# Designing a nanobody against a Kaistella carnis peroxiredoxin family protein

Target, a peroxiredoxin family protein from Kaistella carnis: MSCKIILKNAAISALIFGSSWCSACPEELLQISGLYSKWKEQGVEVVFVSLDTDAEVFKKFVDRFPFISISDYKKWESPAVKNYHIFETPTIFLLDKNRKIILRPNDAKQLDSWIDFYLIKGNQ

Starting nanobody, numbered sequentially along the chain: DVQLQASGGGSVQAGGSLRLSCVASQNIPLDGVVGWYRQVPGSQRERVALILGDRIAYAGSVEGRFTISRDNAKNSIYLQMNNLKPEDSAVYYCRARFGNIYWGQGTQVTVSS

Here is the predicted structure of the unmutated complex.
């Protein structure tokens, strides 16, 4: 499933790359999970793109997250990983309504503050 | 902890101008969000004007009339309010967000017909 299709109707979106084997990823994704219901109410969408290669490991890992999670099970060979030039995890992007990268937040707190900024008009 | 001190509110006639000031007790990082909110009694605080680094955004109701600016040497944030309307009457609050959220005390703006 393409990230463009999932995010088609969102005014701003967060795109997160990570995995179950990434030591920093569980805590970051849980913090994002805690913020997600507020963002969803305001028209913000979140997609997690996993670099996991085992479908059962992936499914168990993402079962606890409320946002859309996808994986093509190709790790660093994934077209999404290559197209977004992902060299580390977690990597977070803030995207505009045309799915162009606006900013690359360092963590969930910075992501939330930048979402708050962009919600003043919803179209930047 | 960061303290924010807002000032510059007052009473003016419609069409008038006011300049609000907000002084921070320490420098606010450029990757933080700073700016102004306002609140009418019985309503939630609404965003008025915000700065994120070199980016500025305004609420549609004030765009073209209000100008936000920042002077990092003085740890200060300003809101120049021109062509004021009665519906701009509110308590104005400055806010800084970087990790935590910090609010200034309100300053009352009253615009009479």
């Amino acid at each position: 499933m393409s990230c463009k299709i999932i995010l088609k109707n969102a005014a701003i979106s967060a795109l997160i790359f990570g995995s179950s084997w990434c030591s920093a990823c569980p805590e970051e994704l849980l913090q994002i999970s805690g913020l997600y219901s507020k963002w969803k109410e305001q028209g913000v969408e979140v997609v997690f793109v996993s670099l996991d290669t085992d479908a059962e490991v992936f499914k168990k890992f993402v079962d606890r997250f409320p946002f859309i999670s996808i994986s093509d099970y190709k790790k660093w060979e994934s077209p999404a990983v290559k197209n977004y030039h992902i060299f580390e995890t977690p990597t977070i992007f803030l995207l505009d309504k045309n799915r162009k990268i606006i900013l690359r937040p360092n963590d969930a707190k910075q992501l939330d503050s930048w979402i708050d900024f962009y919600l003043i008009k919803g179209n930047q | 902890d960061v303290q924010l001190q807002a000032s510059g509110g007052g009473s003016v006639q419609a069409g008038g101008s006011l300049r609000l000031s907000c002084v921070a007790s320490q420098n606010i990082p450029l990757d933080g969000v700073v700016g102004w909110y306002r609140q009418v009694p019985g309503s939630q605080r609404e965003r008025v004007a915000l700065i994120l680094g070199d980016r500025i955004a305004y609420a549609g109701s004030v765009e073209g009339r209000f100008t936000i600016s920042r002077d990092n040497a003085k740890n200060s944030i300003y809101l120049q309010m021109n062509n004021l309307k009665p519906e701009d009457s509110a308590v104005y609050y400055c806010r800084a967000r970087f990790g935590n959220i910090y609010w200034g005390q309100g300053t009352q703006v009253t615009v009479s017909s």

All structures and effects on binding described here come from computation, and none has been measured experimentally.

## 1. Tyr58Phe

Tyr58Phe, in the binder's CDR2, leaves predicted affinity essentially unchanged. Tyrosine only grazes target Ile120 and Lys121, and phenylalanine does the same, so the hydroxyl seems to contribute little. The starting nanobody remains the parent sequence, the best design so far, from which the next candidate is made.

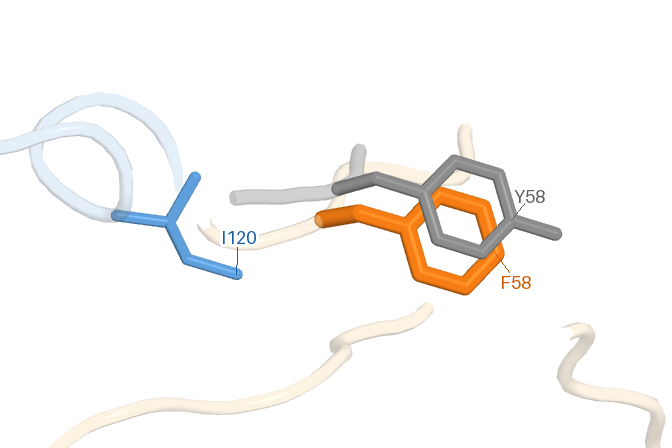
Tyr58Phe near target Ile120, with the old side chain in gray, the new one in orange and the target residue in blue. Each close-up shows one of several predicted models, with close polar atoms joined by dashes; the text goes by what most predictions agree on, which may be fewer bonds.

## 2. Ile56Trp/Ala59Ile

The CDR2 pair Ile56Trp/Ala59Ile is predicted to impair binding severely. In the parent sequence, Ile56 brushes target Phe117 and Ala59 brushes target Ile120. With both enlarged, the binder cannot be placed reliably on the target. There may be too little room for the added bulk, though neither swap can be blamed individually.

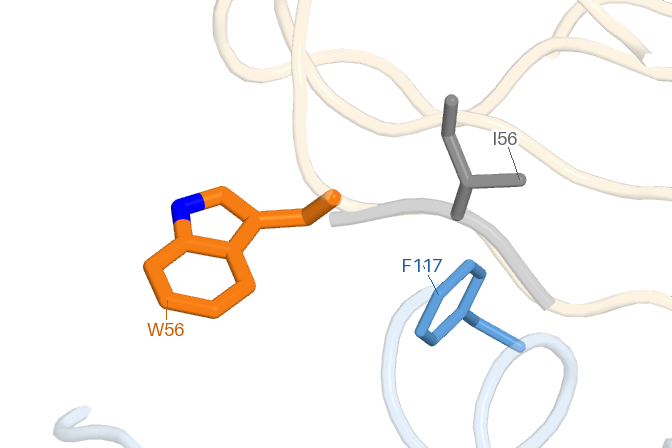
Ile56Trp beside target Phe117, with the candidate laid onto the parent's pose.

## 3. Leu30Asp/Val33Ser

With Leu30Asp/Val33Ser in CDR1, predicted affinity decreases. Leu30 has no stable contact with the target, whereas Val33 rests against target Ser113 and Phe117. The candidate has no dependable binding geometry to inspect. Serine is the likelier cause, since a small polar group would cover a phenyl ring less well than valine's methyl groups do.

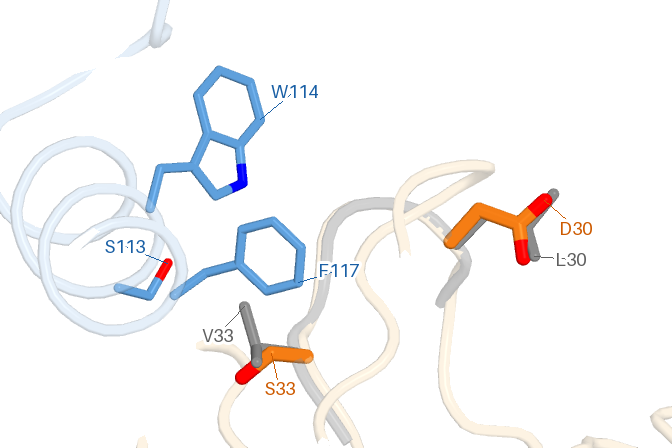
Val33Ser and Leu30Asp superposed on the parent's pose, with target Ser113, Trp114 and Phe117.

## 4. Leu52Lys/Ala57Ile/Arg97Lys

Leu52Lys/Ala57Ile/Arg97Lys gives a better predicted binder, which becomes the parent sequence. In CDR2, Lys52 keeps leucine's contacts with target Trp114 and Phe117, and also meets and hydrogen bonds to target Ser113. Lysine can suit such a site because its methylenes lie against rings while its amine reaches a polar partner. Ile57 extends beyond alanine's contact with target Phe117 to Tyr118, Ile120 and Asn123.

In CDR3, Lys97 retains the salt bridge to target Asp112 and stays near the like charge of target Lys38, while its packing moves from target Asp112 and Ser113 to Asp116. Elsewhere, binder Arg47 gains packing and a backbone hydrogen bond at target Leu119, and binder Arg55 reaches target Trp114. Hydrogen bonds are lost from binder Asp31 to target Gln110 and Trp114, and from binder Tyr37 to target Asp116. The gain cannot be assigned to any one swap.

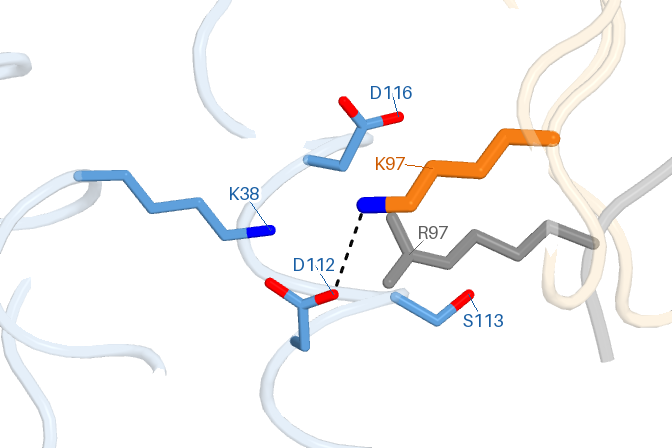
Arg97Lys among target Lys38, Asp112, Ser113 and Asp116.

## 5. Ile51Lys/Tyr58Lys

Predicted affinity decreases sharply with Ile51Lys/Tyr58Lys in CDR2. Beforehand, Ile51 makes only glancing contact with target Phe117, and Tyr58 has a backbone hydrogen bond to target Asn123. Afterwards, no convincing complex emerges. These modest contacts do not explain so large a loss, but Ile51 may help support the loop, a job poorly suited to a charged residue.

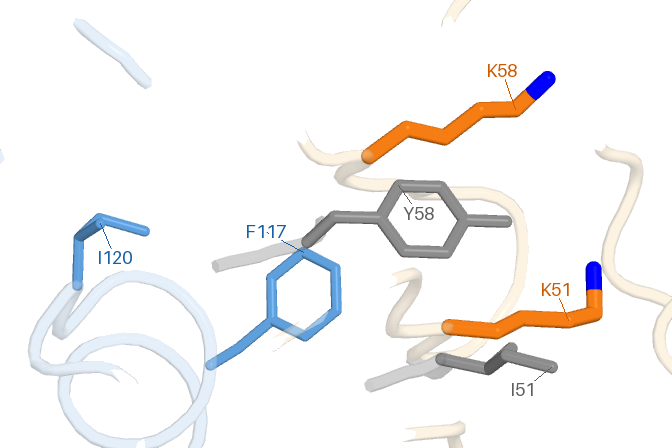
Tyr58Lys and Ile51Lys, shown with target Phe117 and Ile120.

## 6. Lys52Leu/Ile57Ala

The double reversion Lys52Leu/Ile57Ala is a much poorer predicted binder. It removes the amine that bonds to target Ser113 and trims the side chain spanning target Phe117, Tyr118, Ile120 and Asn123, and the binder's placement becomes uncertain. This candidate is simply the starting nanobody plus Arg97Lys, so that swap alone does not reproduce the earlier gain. At least one of the CDR2 swaps appears necessary.

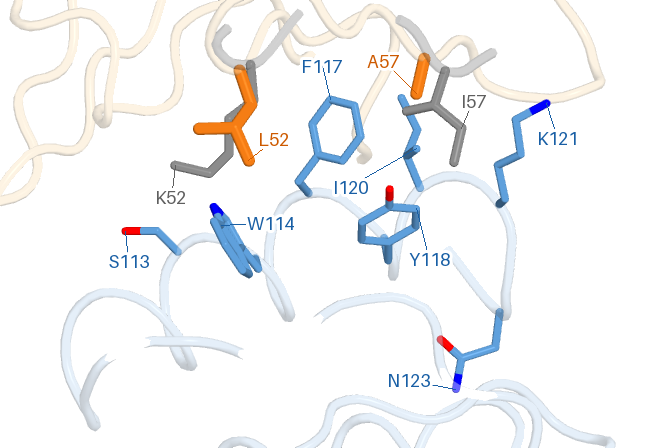
Ile57Ala and Lys52Leu along the target surface that includes Ser113, Trp114, Phe117 and Ile120.

## 7. Arg95Pro

Arg95Pro, in CDR3, is predicted to impair binding greatly. Arg95 forms a salt bridge with target Asp116, and the proline candidate finds no well-defined orientation. Proline removes the charge, but it also restricts the backbone and lacks an amide hydrogen, so distortion at the base of the loop could matter as much as the lost ion pair.

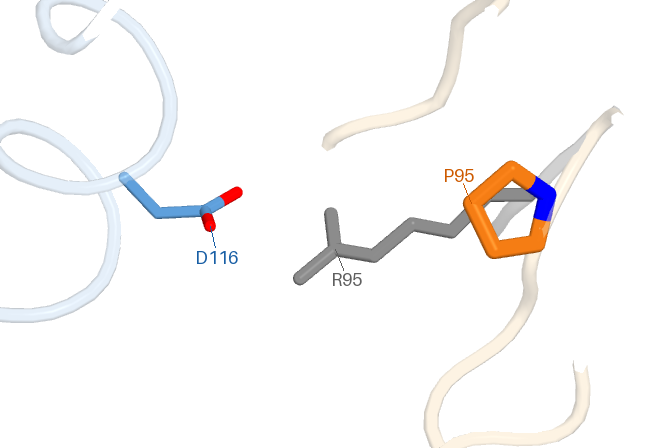
Arg95Pro opposite target Asp116, overlaid on the parent's pose.

## 8. Ile57Gln/Tyr58Leu

Ile57Gln/Tyr58Leu makes a poorer predicted binder. Gln57 still touches target Phe117 and hydrogen bonds to its backbone, but gives up target Tyr118, Ile120 and Asn123. Position 58 loses its backbone bond to Asn123 as well.

The whole binder shifts. Its framework Tyr37 picks up target Asn123 and Gln124, while its Arg47 loses the salt bridge to target Asp116 and the hydrogen bonds to the target backbone at Asp116 and Leu119. New contacts at the target's chain end apparently fail to make up for that anchor.

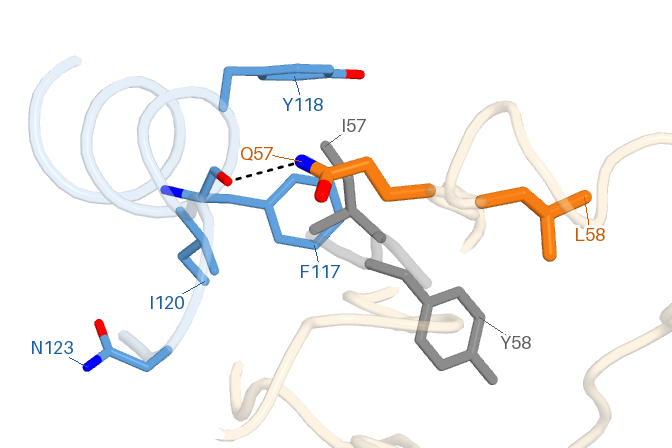
Ile57Gln and Tyr58Leu with target Phe117, Tyr118, Ile120 and Asn123.

## 9. Val33Phe

Val33Phe alone brings a large decrease in predicted affinity. Valine sits directly against target Phe117, and with phenylalanine the complex can no longer be modelled with confidence. Aromatic rings can pair favorably when they have room, but this site probably accommodates only a compact side chain.

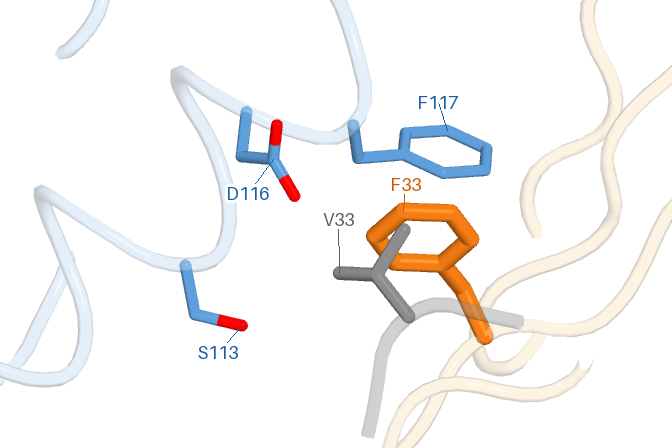
Val33Phe next to target Ser113, Asp116 and Phe117.

## 10. Gly53Glu

Gly53Glu, in CDR2, is predicted to improve binding and joins the parent sequence. Glycine makes no lasting contact, whereas glutamate lies against target Trp114. No new salt bridge appears, so the benefit plausibly comes from the side chain covering more of the indole while its carboxylate remains solvated.

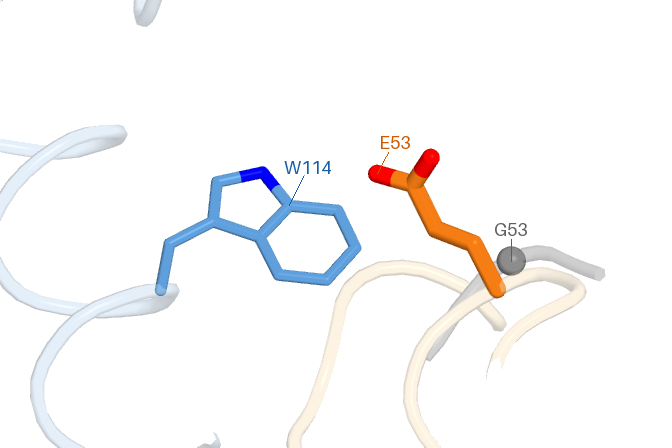
Gly53Glu beside target Trp114.

## 11. Leu50Tyr/Glu53Asn

The Leu50Tyr/Glu53Asn candidate is a far poorer predicted binder. The parent's CDR2 sets Leu50 against target Phe117 and Glu53 against target Trp114, and changing both leaves no trustworthy pose. Tyrosine may crowd Phe117, and the shorter asparagine may cover Trp114 less well, but the effects cannot be separated.

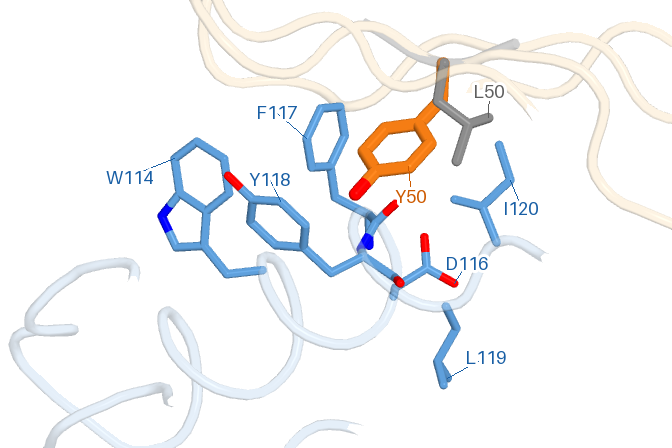
Leu50Tyr laid onto the parent's pose, with target residues including Trp114, Phe117 and Ile120.

## 12. Val33His

Val33His is predicted to impair binding heavily. Valine's contact with target Phe117 again gives way to an unresolved complex. Histidine is more polar than phenylalanine yet fares similarly, which points to the size and shape of a ring as the shared problem. Together with the serine candidate, this suggests that position 33 should be both small and nonpolar.

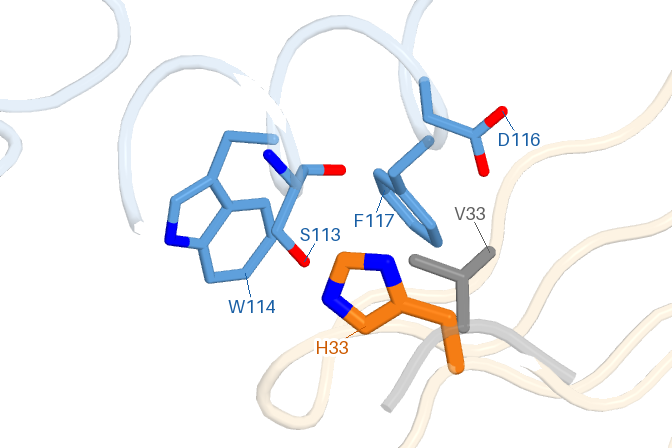
Val33His superposed on the parent's pose, near target Ser113, Trp114, Asp116 and Phe117.

## 13. Arg95Tyr

Predicted affinity holds roughly steady with Arg95Tyr, and the parent sequence keeps its arginine. The salt bridge to target Asp116 disappears, and tyrosine merely skims target Ile120. The binder adopts a different pose, however, so the tie says little about whether the original arrangement can do without Arg95.

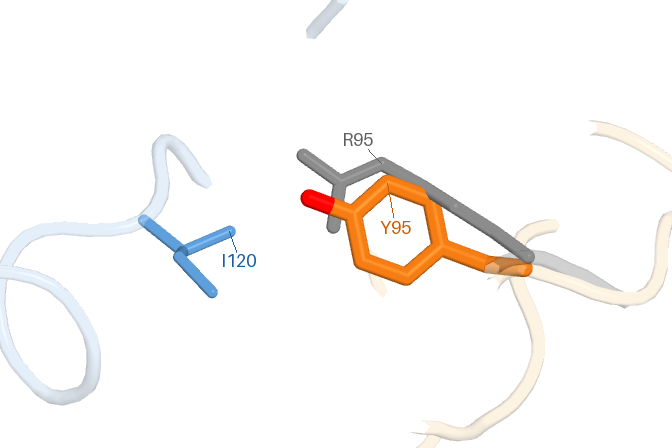
Arg95Tyr near target Ile120, with the parent binder laid onto the new pose.

## 14. Leu30Asp/Ile57Ala

With Leu30Asp/Ile57Ala, predicted affinity increases, and both swaps are carried forward. Position 30 has no persistent target contact before or after. Ala57 keeps target Phe117 but releases Tyr118 and Ile120. Binder Leu50 now reaches target Ile120 as binder Ala59 loses its packing there, and binder Arg47 loses its hydrogen bond to the backbone of target Leu119.

These exchanges do not clearly explain the gain. The outcome does show that Asp30 and Ala57 are acceptable in this background, which shifts suspicion toward Val33Ser in candidate 3 and Lys52Leu in candidate 6.

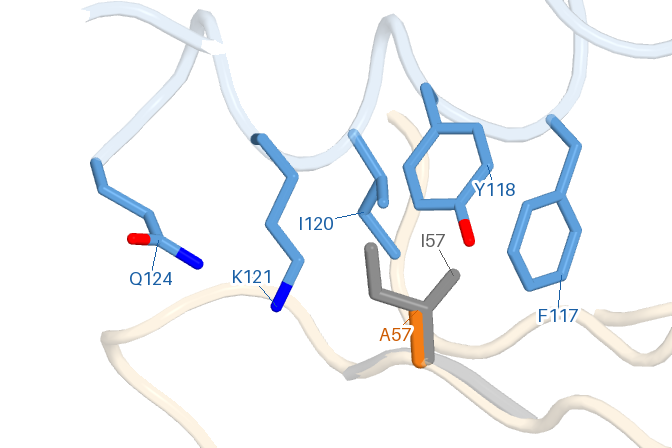
Ile57Ala with target Phe117, Tyr118, Ile120, Lys121 and Gln124.

## 15. Arg95His

Arg95His yields a much poorer predicted binder. Histidine is shorter than arginine and mostly neutral, and the salt bridge to target Asp116 dwindles to a marginal contact. Binder Lys97 also stops packing against Asp116, and binder Asp31 loses a backbone hydrogen bond to target Ser113. This binding mode seems to depend on arginine's reach and charge, since tyrosine matched it only in another pose.

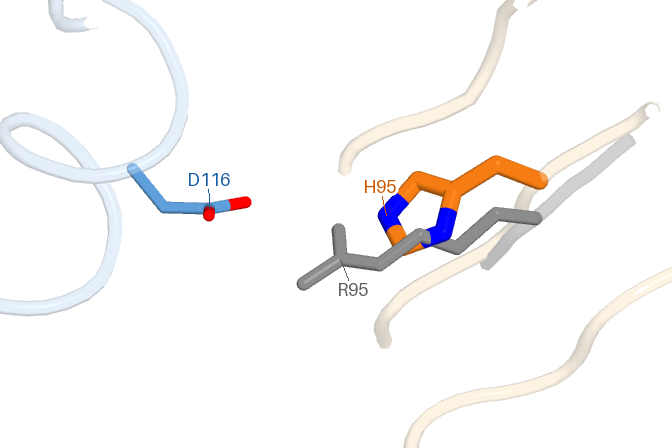
Arg95His facing target Asp116.

## 16. Leu50His/Ala57Phe/Ala59Met

Leu50His/Ala57Phe/Ala59Met causes predicted affinity to decrease steeply. In the parent sequence, Leu50 touches target Phe117 and Ile120, Ala57 touches Phe117, and Ala59 lies at the edge of Ile120. The candidate cannot be docked with any certainty. Added polarity at position 50 and added bulk at 57 and 59 could each spoil the fit over this hydrophobic patch.

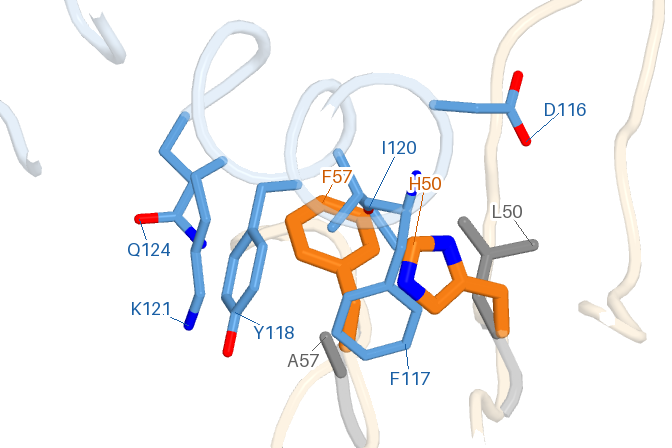
Leu50His and Ala57Phe overlaid on the parent's pose, with target residues including Phe117, Tyr118 and Ile120.

## 17. Leu50Phe/Lys52Asn/Tyr58Ser

Together, Leu50Phe/Lys52Asn/Tyr58Ser are predicted to impair binding strongly. No reliable complex results, so the parent's contacts are the only guide. Phenylalanine may be too large where Leu50 meets target Phe117 and Ile120, and asparagine may be too short to span target Ser113, Trp114 and Phe117 as Lys52 does. Tyr58 has only slight contact with target Ile120, making its replacement a less obvious cause.

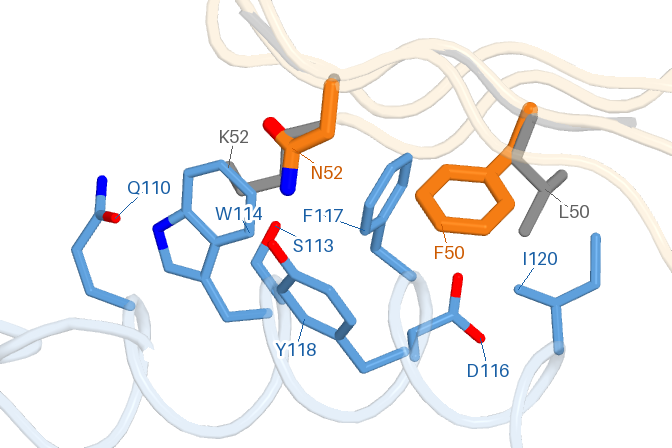
Lys52Asn and Leu50Phe laid onto the parent's pose, with target residues including Ser113, Trp114, Phe117 and Ile120.

## 18. Asp54Gly/Ile101Glu

Asp54Gly/Ile101Glu is a better predicted binder, and both swaps are kept. Neither position 54 in CDR2 nor position 101 in CDR3 contacts the target consistently, before or after. Binder Asp31 loses its backbone bond to target Ser113, and binder Lys97 loses its salt bridge to target Asp112 and its packing against Asp116. The contacts therefore do not account for the gain. Glycine might ease the CDR2 turn, but that is conjecture.

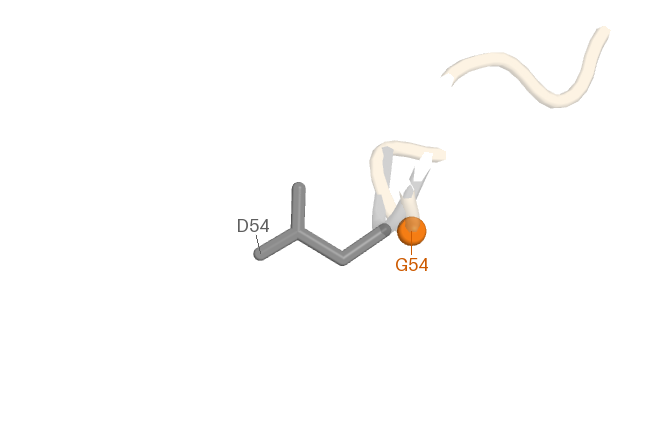
Asp54Gly, with no target residue close enough to be drawn.

## The best design and what the target favors

Candidate 18 is the best design overall: DVQLQASGGGSVQAGGSLRLSCVASQNIPDDGVVGWYRQVPGSQRERVALIKEGRIAYAGSVEGRFTISRDNAKNSIYLQMNNLKPEDSAVYYCRAKFGNEYWGQGTQVTVSS

It is a far better predicted binder than the starting nanobody, and its interface is modelled with confidence. It carries Leu30Asp/Leu52Lys/Gly53Glu/Asp54Gly/Arg97Lys/Ile101Glu, with position 57 back at its original alanine.

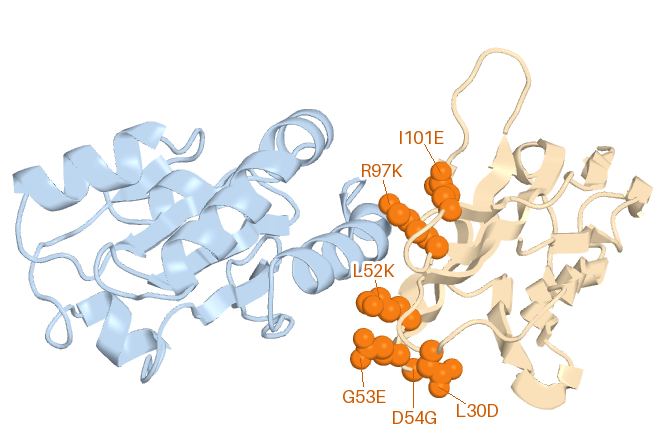
The final complex, with the target in pale blue, the binder in pale orange and the side chains that differ from the start as orange spheres.

The predictions favor a binder that surrounds target Phe117, on a helix near the chain's end, with modestly sized aliphatic side chains. Val33, Leu50 and Ala57 do this, and Leu50 also covers target Ile120. Beside them, long side chains with polar tips are favored. Binder Lys52, Glu53 and Arg55 all lie against target Trp114, with Lys52 hydrogen bonding to target Ser113 and Arg55 to target Tyr118.

The modelled pose also favors long, positively charged partners for target Asp116, supplied by framework Arg47 and CDR3 Arg95. The case for Arg47 and Arg55 rests on contacts, since neither is swapped, while the salt bridge from Lys97 to target Asp112 appears dispensable.

The predictions argue most directly against rings at binder position 33 and against proline or histidine at 95. On the weaker evidence of combined swaps, they also discourage rings at 50 and 57, larger residues at 56 and 59, and giving up the lysine at 52.